# Fitting a minibinder to a nickel incorporation protein

How can one helix cover a long, oily stretch of protein while accommodating the charges scattered along it? That was the problem posed by this site on a hydrogenase/urease nickel incorporation protein, where leucines and aromatic rings sit among arginine, glutamate and threonine side chains. All structures and effects below are a structural model's predictions, plausible but untested by experiment.

Target sequence: MDELLNQIQEYIKAYKELPYGKEVEGTTEILEKSSQTLIKTAHRVVLLENQFIDGMKVKYQGDDEMDGIECPICKYEVARNDDYTEMRPKHCPECGTKLIY

Starting 68-residue binder: SKSERLRNLYKSTKKEFHQQEFDLKLFEAVITARAKGLSDKQTMEARNKEYDKNIGELERLMRETDAV

In silico complex, binder last:
């Protein structure tokens, strides 16, 4: 994703070197803002893909038998270390994120 | 269900990304043509060429996302 931003910045730099580059300078700022929006949307897609398709690793609060296990997204306590493995929810009950233990 | 809402959010967001990427390519074609000093007619031709180049792939990506 940082590669896309770098490519866009290089294109804007190259536009300014063309014969009429100074005349489009305000337009290149719109391109830059639109590109930043695209990158933000791409990050949202990646996060949602991890949540819905790939799954996300749970966060262990500690190693003790009584310590909780929480969703990495919303921090909801989905289980405790002493729960049977088969009783651990495959998806966070609060936000729906697919969980990897 | 929470999972169904997450699926719908994923689909809509991915379609939003594909549309934004397509639109950015069209805008990029326009500003490149203008920076070269091309006429309004030549600029529109450049935009239309980029549209024709990418519209089929956009439609494929939208269908693929809808099938999730």
């Amino acid at each position: 994703m940082d590669e896309l931003l770098n490519q866009i910045q290089e294109y804007i730099k190259a536009y300014k070197e063309l014969p009429y580059g100074k005349e489009v300078e305000g337009t290149t700022e719109i391109l830059e803002k639109s590109s930043q929006t695209l990158i933000k949307t791409a990050h949202r897609v990646v996060l949602l893909e991890n949540q819905f398709i790939d799954g996300m690793k749970v966060k262990y609060q500690g190693d003790d038998e009584m310590d909780g296990i929480e969703c990495p997204i919303c921090k909801y306590e989905v289980a405790r270390n002493d729960d049977y493995t088969e009783m651990r929810p495959k998806h966070c009950p609060e936000c729906g994120t697919k969980l990897i233990y | 269900s929470k999972s169904e809402r997450l699926r719908n959010l994923y689909k809509s967001t991915k379609k939003e990304f594909h549309q934004q990427e397509f639109d950015l390519k069209l805008f990029e074609a326009v500003i490149t043509a203008r920076a070269k000093g091309l006429s309004d007619k030549q600029t529109m031709e450049a935009r239309n060429k980029e549209y024709d180049k990418n519209i089929g792939e956009l439609e494929r990506l939208m269908r693929e996302t809808d099938a999730v």

The binder met the target mainly through its first helix. Each step made substitutions in the best design so far, and these were carried forward only where stated.

## Step 1: L6→K, L9→F, G37→Y

Early in the binder's first helix, L6 touched target Q51 and F52, and L9 touched target L48. G37, in a binder loop, had no steady partner. Predicted affinity was far lower, and the model could not place the binder reliably. Putting a charge beside target F52 may have hurt, but the three effects could not be separated.

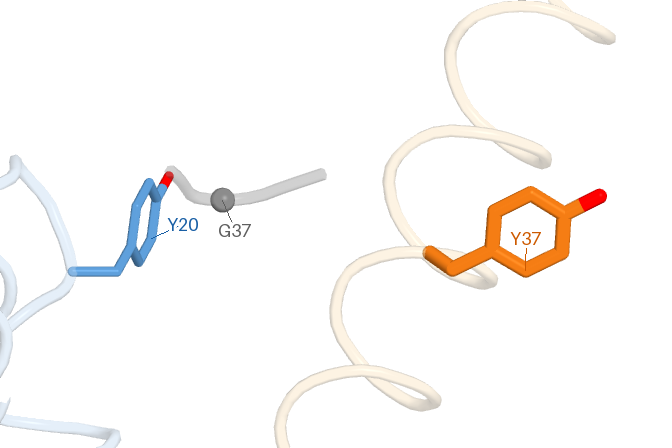
G37→Y near target Y20, overlaid on the earlier pose, with the old side chain gray, the new orange and target residues blue. Here and below, any dashes link polar atoms that lie close in one sampled model; the text counts only contacts that most of the models share.

## Step 2: Y10→P

Binder Y10 lay against target L48, E49, F52 and I53. With proline there, predicted affinity was much lower and no dependable complex emerged. Proline removes the broad ring and disrupts helical hydrogen bonding, and either could explain the loss.

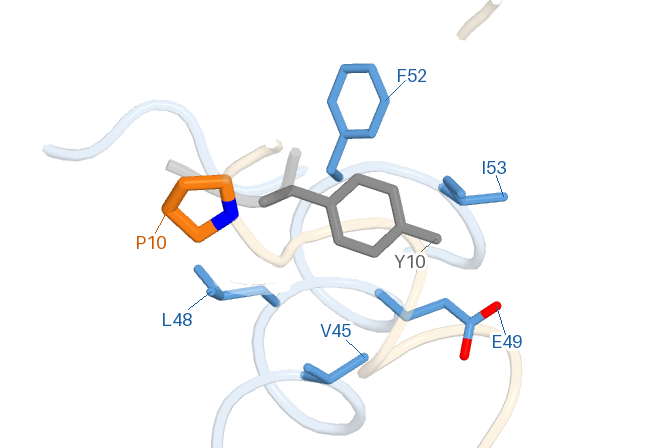
Y10→P, overlaid on the earlier pose, near target L48, E49, F52 and I53.

## Step 3: R7→F

Binder R7 rested against target F52. This substitution alone sent predicted affinity far lower, leaving the binder's position uncertain. Arginine can lay its flat, charged end on an aromatic ring, an interaction that a second ring may not have replaced.

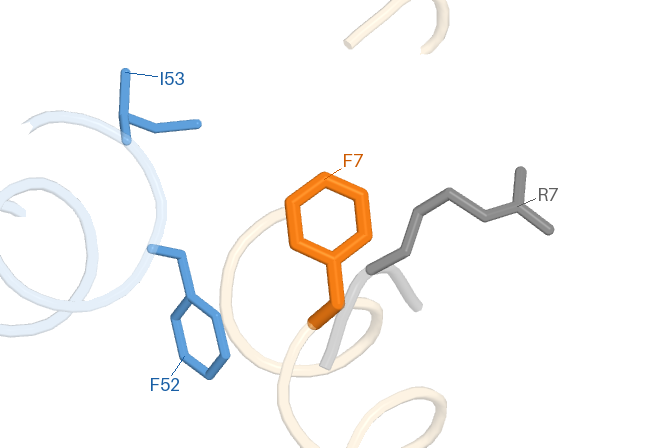
R7→F beside target F52 and I53.

## Step 4: E16→F, I31→P, A35→L

Binder E16 touched target T41 and formed a salt bridge with R44. Binder I31 met target Y15 and T27, while A35 grazed target residues 18 to 21. The variant had far lower predicted affinity and no convincing placement. A proline within the helix and a lost charge pair were both plausible causes.

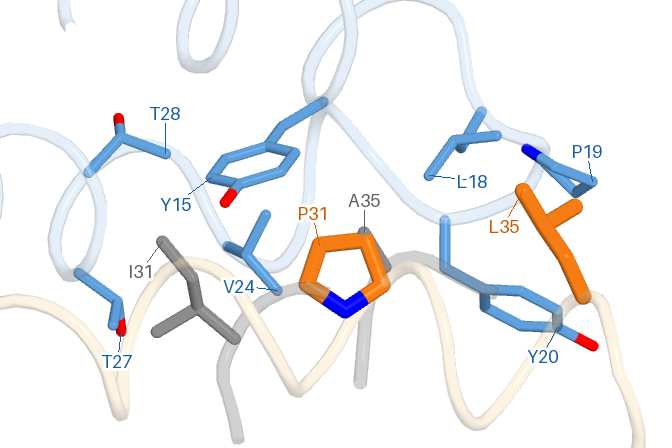
I31→P and A35→L, overlaid on the earlier pose, near target Y15, L18 and T27.

## Step 5: L9→E

Binder L9 leaned on target L48. Predicted affinity was essentially unchanged, so leucine stayed. Glutamate still touched L48, and binder T13 gained a hydrogen bond to target R44. Glutamate's carbon stem apparently supplied enough contact here.

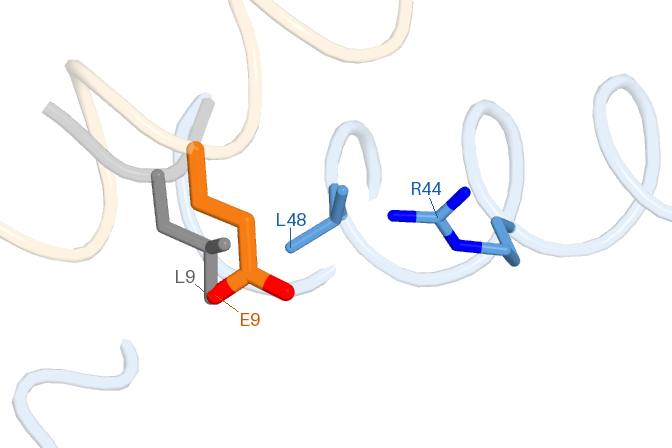
L9→E with target R44 and L48.

## Step 6: K2→N

Near the binder's tip, K2 touched target E94 and hydrogen-bonded to its backbone. The substitution left predicted affinity about level and was not kept. Asparagine bonded to the backbones of target P93 and E94, probably an even trade.

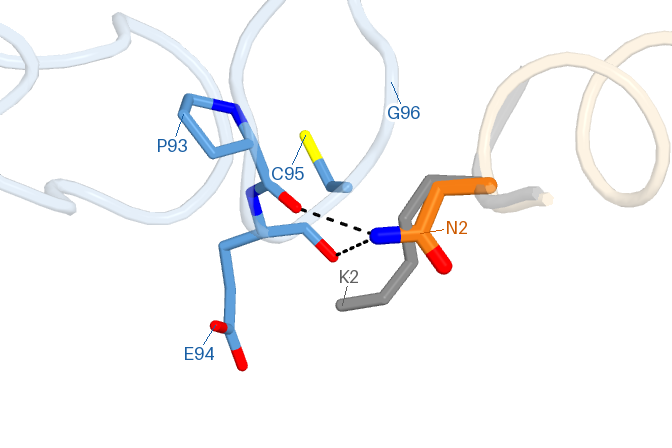
K2→N beside target P93, E94, C95 and G96.

## Step 7: E28→M, T32→Y, A35→Y

Binder E28 contacted target Y11 and Y15, T32 hydrogen-bonded to that same Y15, and A35 skimmed target residues 18 to 21. Predicted affinity came out much lower, with no trustworthy arrangement of the chains. Two added rings may have crowded this end of the helix, though neither was tested alone.

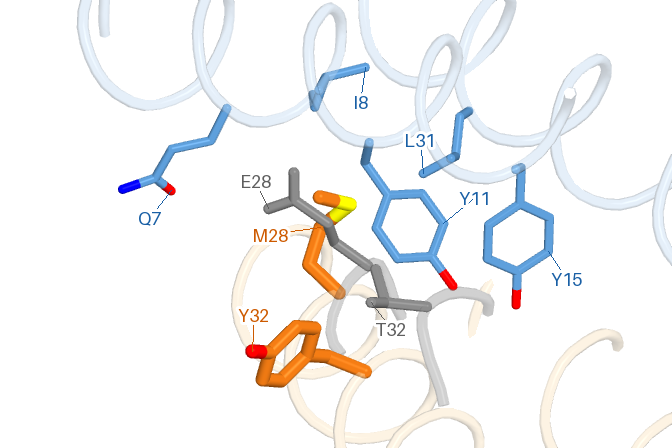
E28→M and T32→Y near target Y11, Y15 and L31.

## Step 8: S12→K, A46→E, E57→D

Binder S12 sat in the first helix, A46 and E57 in the second, and none touched the target steadily. Predicted affinity was far lower, and the binder's placement became unreliable. The contacts did not explain this, although an effect on the binder's own fold was possible.

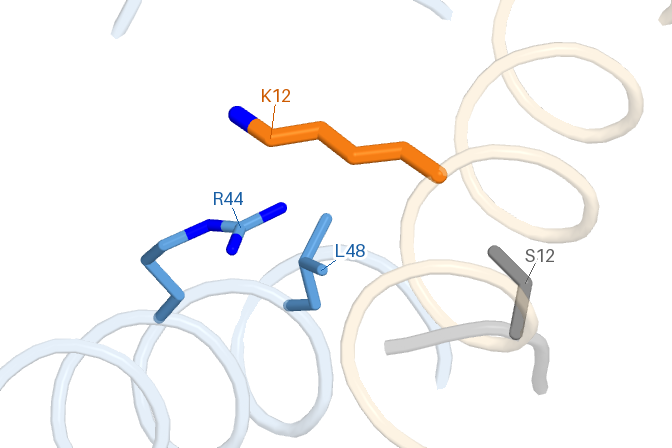
S12→K, overlaid on the earlier pose, near target R44 and L48.

## Step 9: F17→L

Midway along the helix, binder F17 covered target L38, T41 and A42. Leucine gave similar predicted affinity and was not adopted. It kept those partners and added target M1 and V45, while binder Y10 and K14 gained polar contacts with target E49. The patch seemed to need hydrophobic bulk more than a ring.

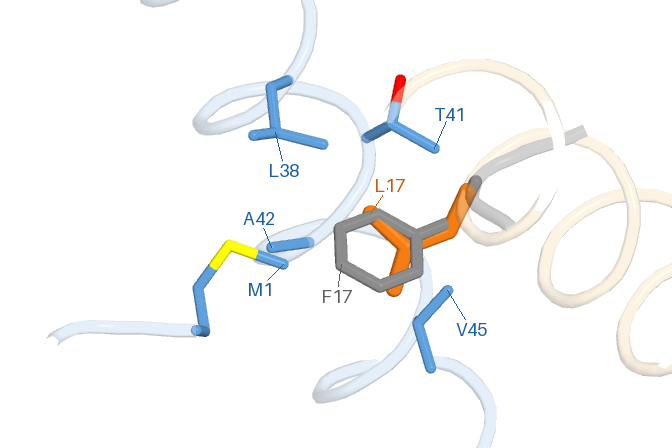
F17→L among target M1, L38, T41, A42 and V45.

## Step 10: I31→A

Binder I31 sat against target Y15 and T27. Predicted affinity was higher with alanine, and this became the best design so far. Alanine retained only the Y15 contact, so added packing did not explain the gain. Its stronger preference for helices, or relief of crowding, might have.

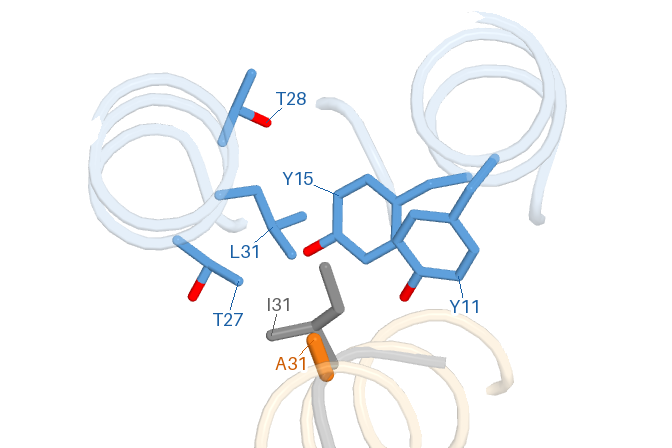
I31→A near target Y11, Y15 and T27.

## Step 11: T13→Y, F17→R, E28→Q

Binder T13 touched target R44, V45 and L48, and F17 now met target L4, L38 and A42. Binder E28 lay against target Y11 and bonded to it through the backbone. Together, the substitutions made predicted affinity far lower, and the model found no reliable fit. Charge in an oily patch and bulk at position 13 were the likeliest suspects.

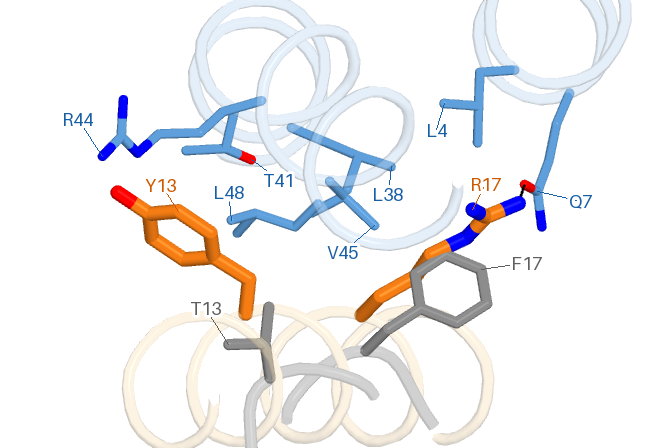
F17→R and T13→Y with target L38, T41, R44, V45 and L48.

## Step 12: L24→I

Binder L24 only brushed target L31, S34, S35 and L38. Its isomer gave lower predicted affinity, despite making firmer contact with target I8, S34 and L38. Isoleucine branches next to the backbone, which may have suited the helix less well.

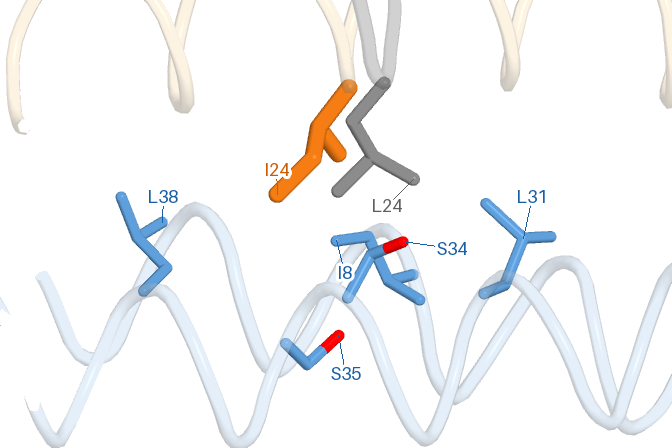
L24→I among target I8, S34 and L38.

## Step 13: K2→S

Binder K2 still hydrogen-bonded to the backbone of target E94. Serine brought higher predicted affinity and was carried forward with I31→A. It nestled against target C95, and binder L6 reached target G96, although contacts with target I53 and V45 were lost. Since asparagine had made little difference, a particularly small side chain may fit this target loop best.

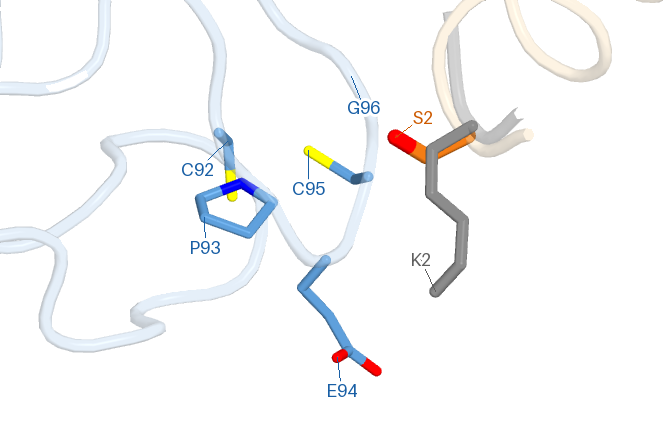
K2→S beside target E94, C95 and G96.

## Step 14: Q20→H

Binder Q20 touched target T41 and hydrogen-bonded to it. Predicted affinity was lower with histidine. The ring instead met target S34, T37 and L38 and bonded to the S34 backbone, which apparently did not repay the loss of T41.

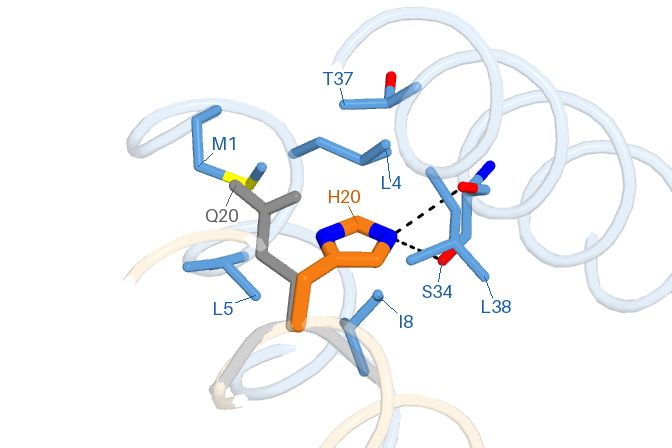
Q20→H near target S34, T37 and L38, with the old binder overlaid on the new pose.

## Step 15: E16→L, F17→H, E21→I

Binder E16 touched target T41 and paired with R44, F17 covered target L4, L38, T41 and A42, and E21 grazed target L4 and L38. The result was lower predicted affinity. All three new side chains found contacts, but the salt bridge vanished, as did distant hydrogen bonds to target Y11. Those losses, or polar histidine in an oily patch, could have been responsible.

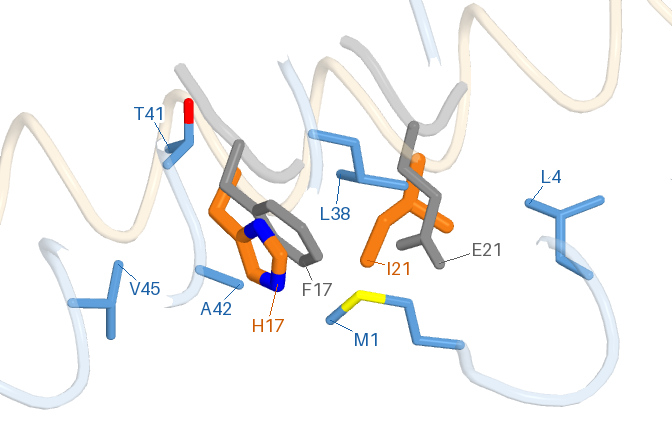
F17→H and E21→I with target M1, L38, T41 and A42.

## Step 16: E28→Q

Binder E28 lay against target Y11, with a backbone hydrogen bond to it. Predicted affinity hardly moved, and glutamate stayed. Glutamine only skimmed target Y11 and L31, while far away binder S2 gained bonds to the target backbone and some contact with target F52 was lost. The charge at position 28 seemed dispensable.

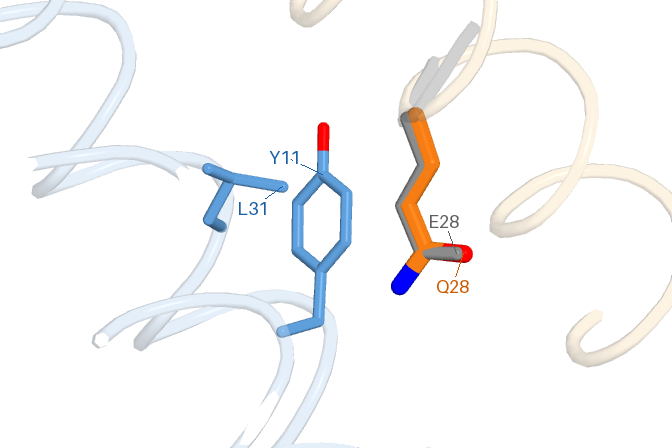
E28→Q beside target Y11 and L31.

## Step 17: R7→Y

Binder R7 still rested on target F52. Tyrosine made predicted affinity much lower. It too touched F52, but binder V68 lost that partner and binder A31 lost target Y15. Together with step 3, this suggested that rings cannot stand in for arginine's charge or flexibility here.

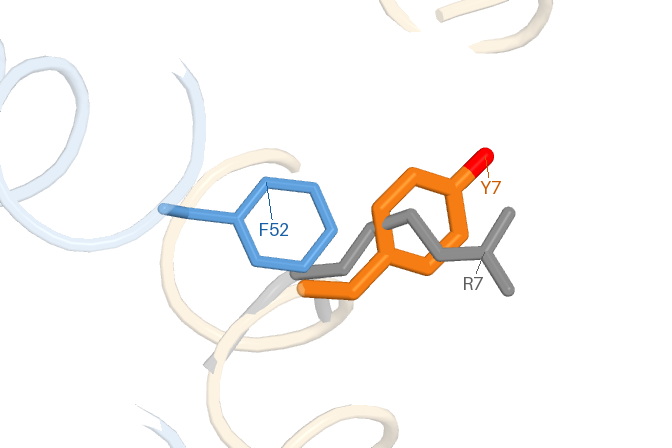
R7→Y beside target F52, with the old binder overlaid on the new pose.

## Step 18: L6→V, R7→N, E28→D

Binder L6 contacted target Q51, F52 and G96, R7 shared F52, and E28 met target Y11. Shortening all three gave far lower predicted affinity and no credible docking. Reduced coverage of F52 was a reasonable explanation, though no substitution was isolated.

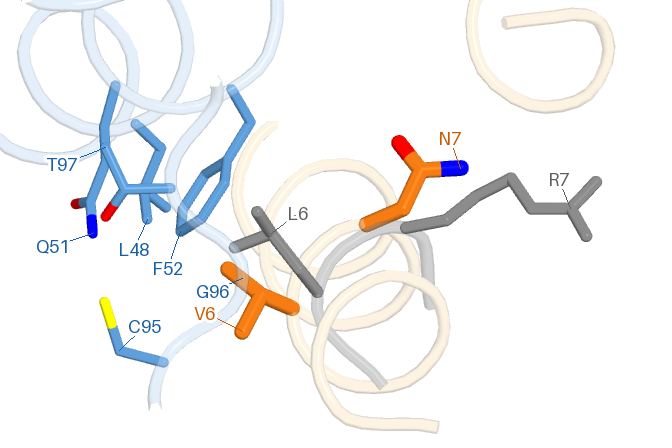
L6→V and R7→N near target Q51, F52 and G96.

## Step 19: S3→M, E28→L, A35→M

Binder S3 brushed target H91 and G96, and E28 still met target Y11. Binder A35 now touched target Y15 and L18 and shared a backbone hydrogen bond with Y20. Predicted affinity was higher, and all three substitutions were kept.

Binder M3 reached target H91, L28 settled among target Q7, I8, Y11 and L31, and M35 spanned target Y11, A14, Y15 and L18. Broader hydrophobic coverage probably outweighed the lost hydrogen bonds, but the credit belonged to the set.

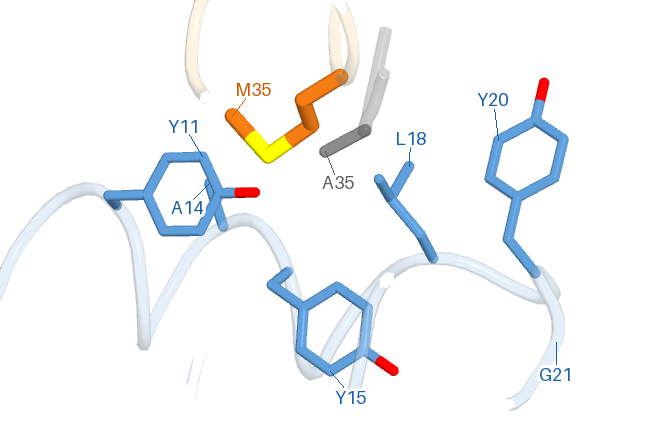
A35→M among target Y11, A14, Y15 and L18.

## What this target wants from a binder

The best design overall combined K2→S, S3→M, E28→L, I31→A and A35→M. Its predicted affinity was far higher than the starting design's, and its interface was modelled with confidence.

Final sequence: SSMERLRNLYKSTKKEFHQQEFDLKLFLAVATARMKGLSDKQTMEARNKEYDKNIGELERLMRETDAV

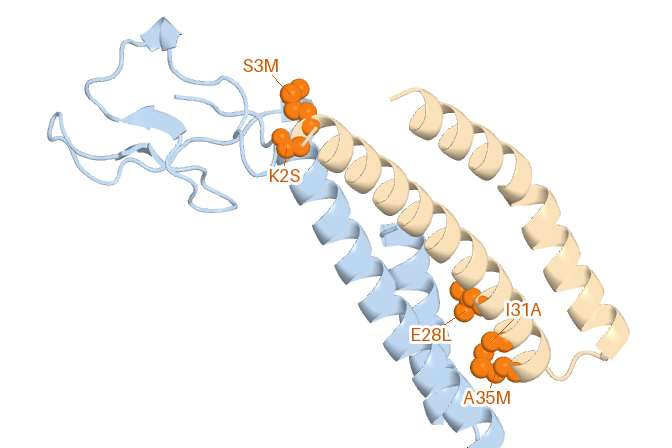
The final complex, with the target pale blue, the binder pale orange and side chains that differ from the start as orange spheres.

The predictions favored one long helix with a mostly hydrophobic face. At one end, binder L6, R7 and Y10 surrounded target F52, with a small serine at position 2 beside the target loop. In the middle, position 17 accepted phenylalanine or leucine, while binder E16 and Q20 supplied polar partners for target R44 and T41. Around target Y11 and Y15, the model preferred alanine at binder position 31, flanked by leucine at 28 and methionine at 35, a pair tested only alongside methionine at 3.

The predictions argued against proline in this helix, aromatic rings at position 7, histidine at 20 and isoleucine at 24. More tentatively, because the evidence came from combined substitutions, they disfavored polar or charged residues at 17 and removal of the charge at 16.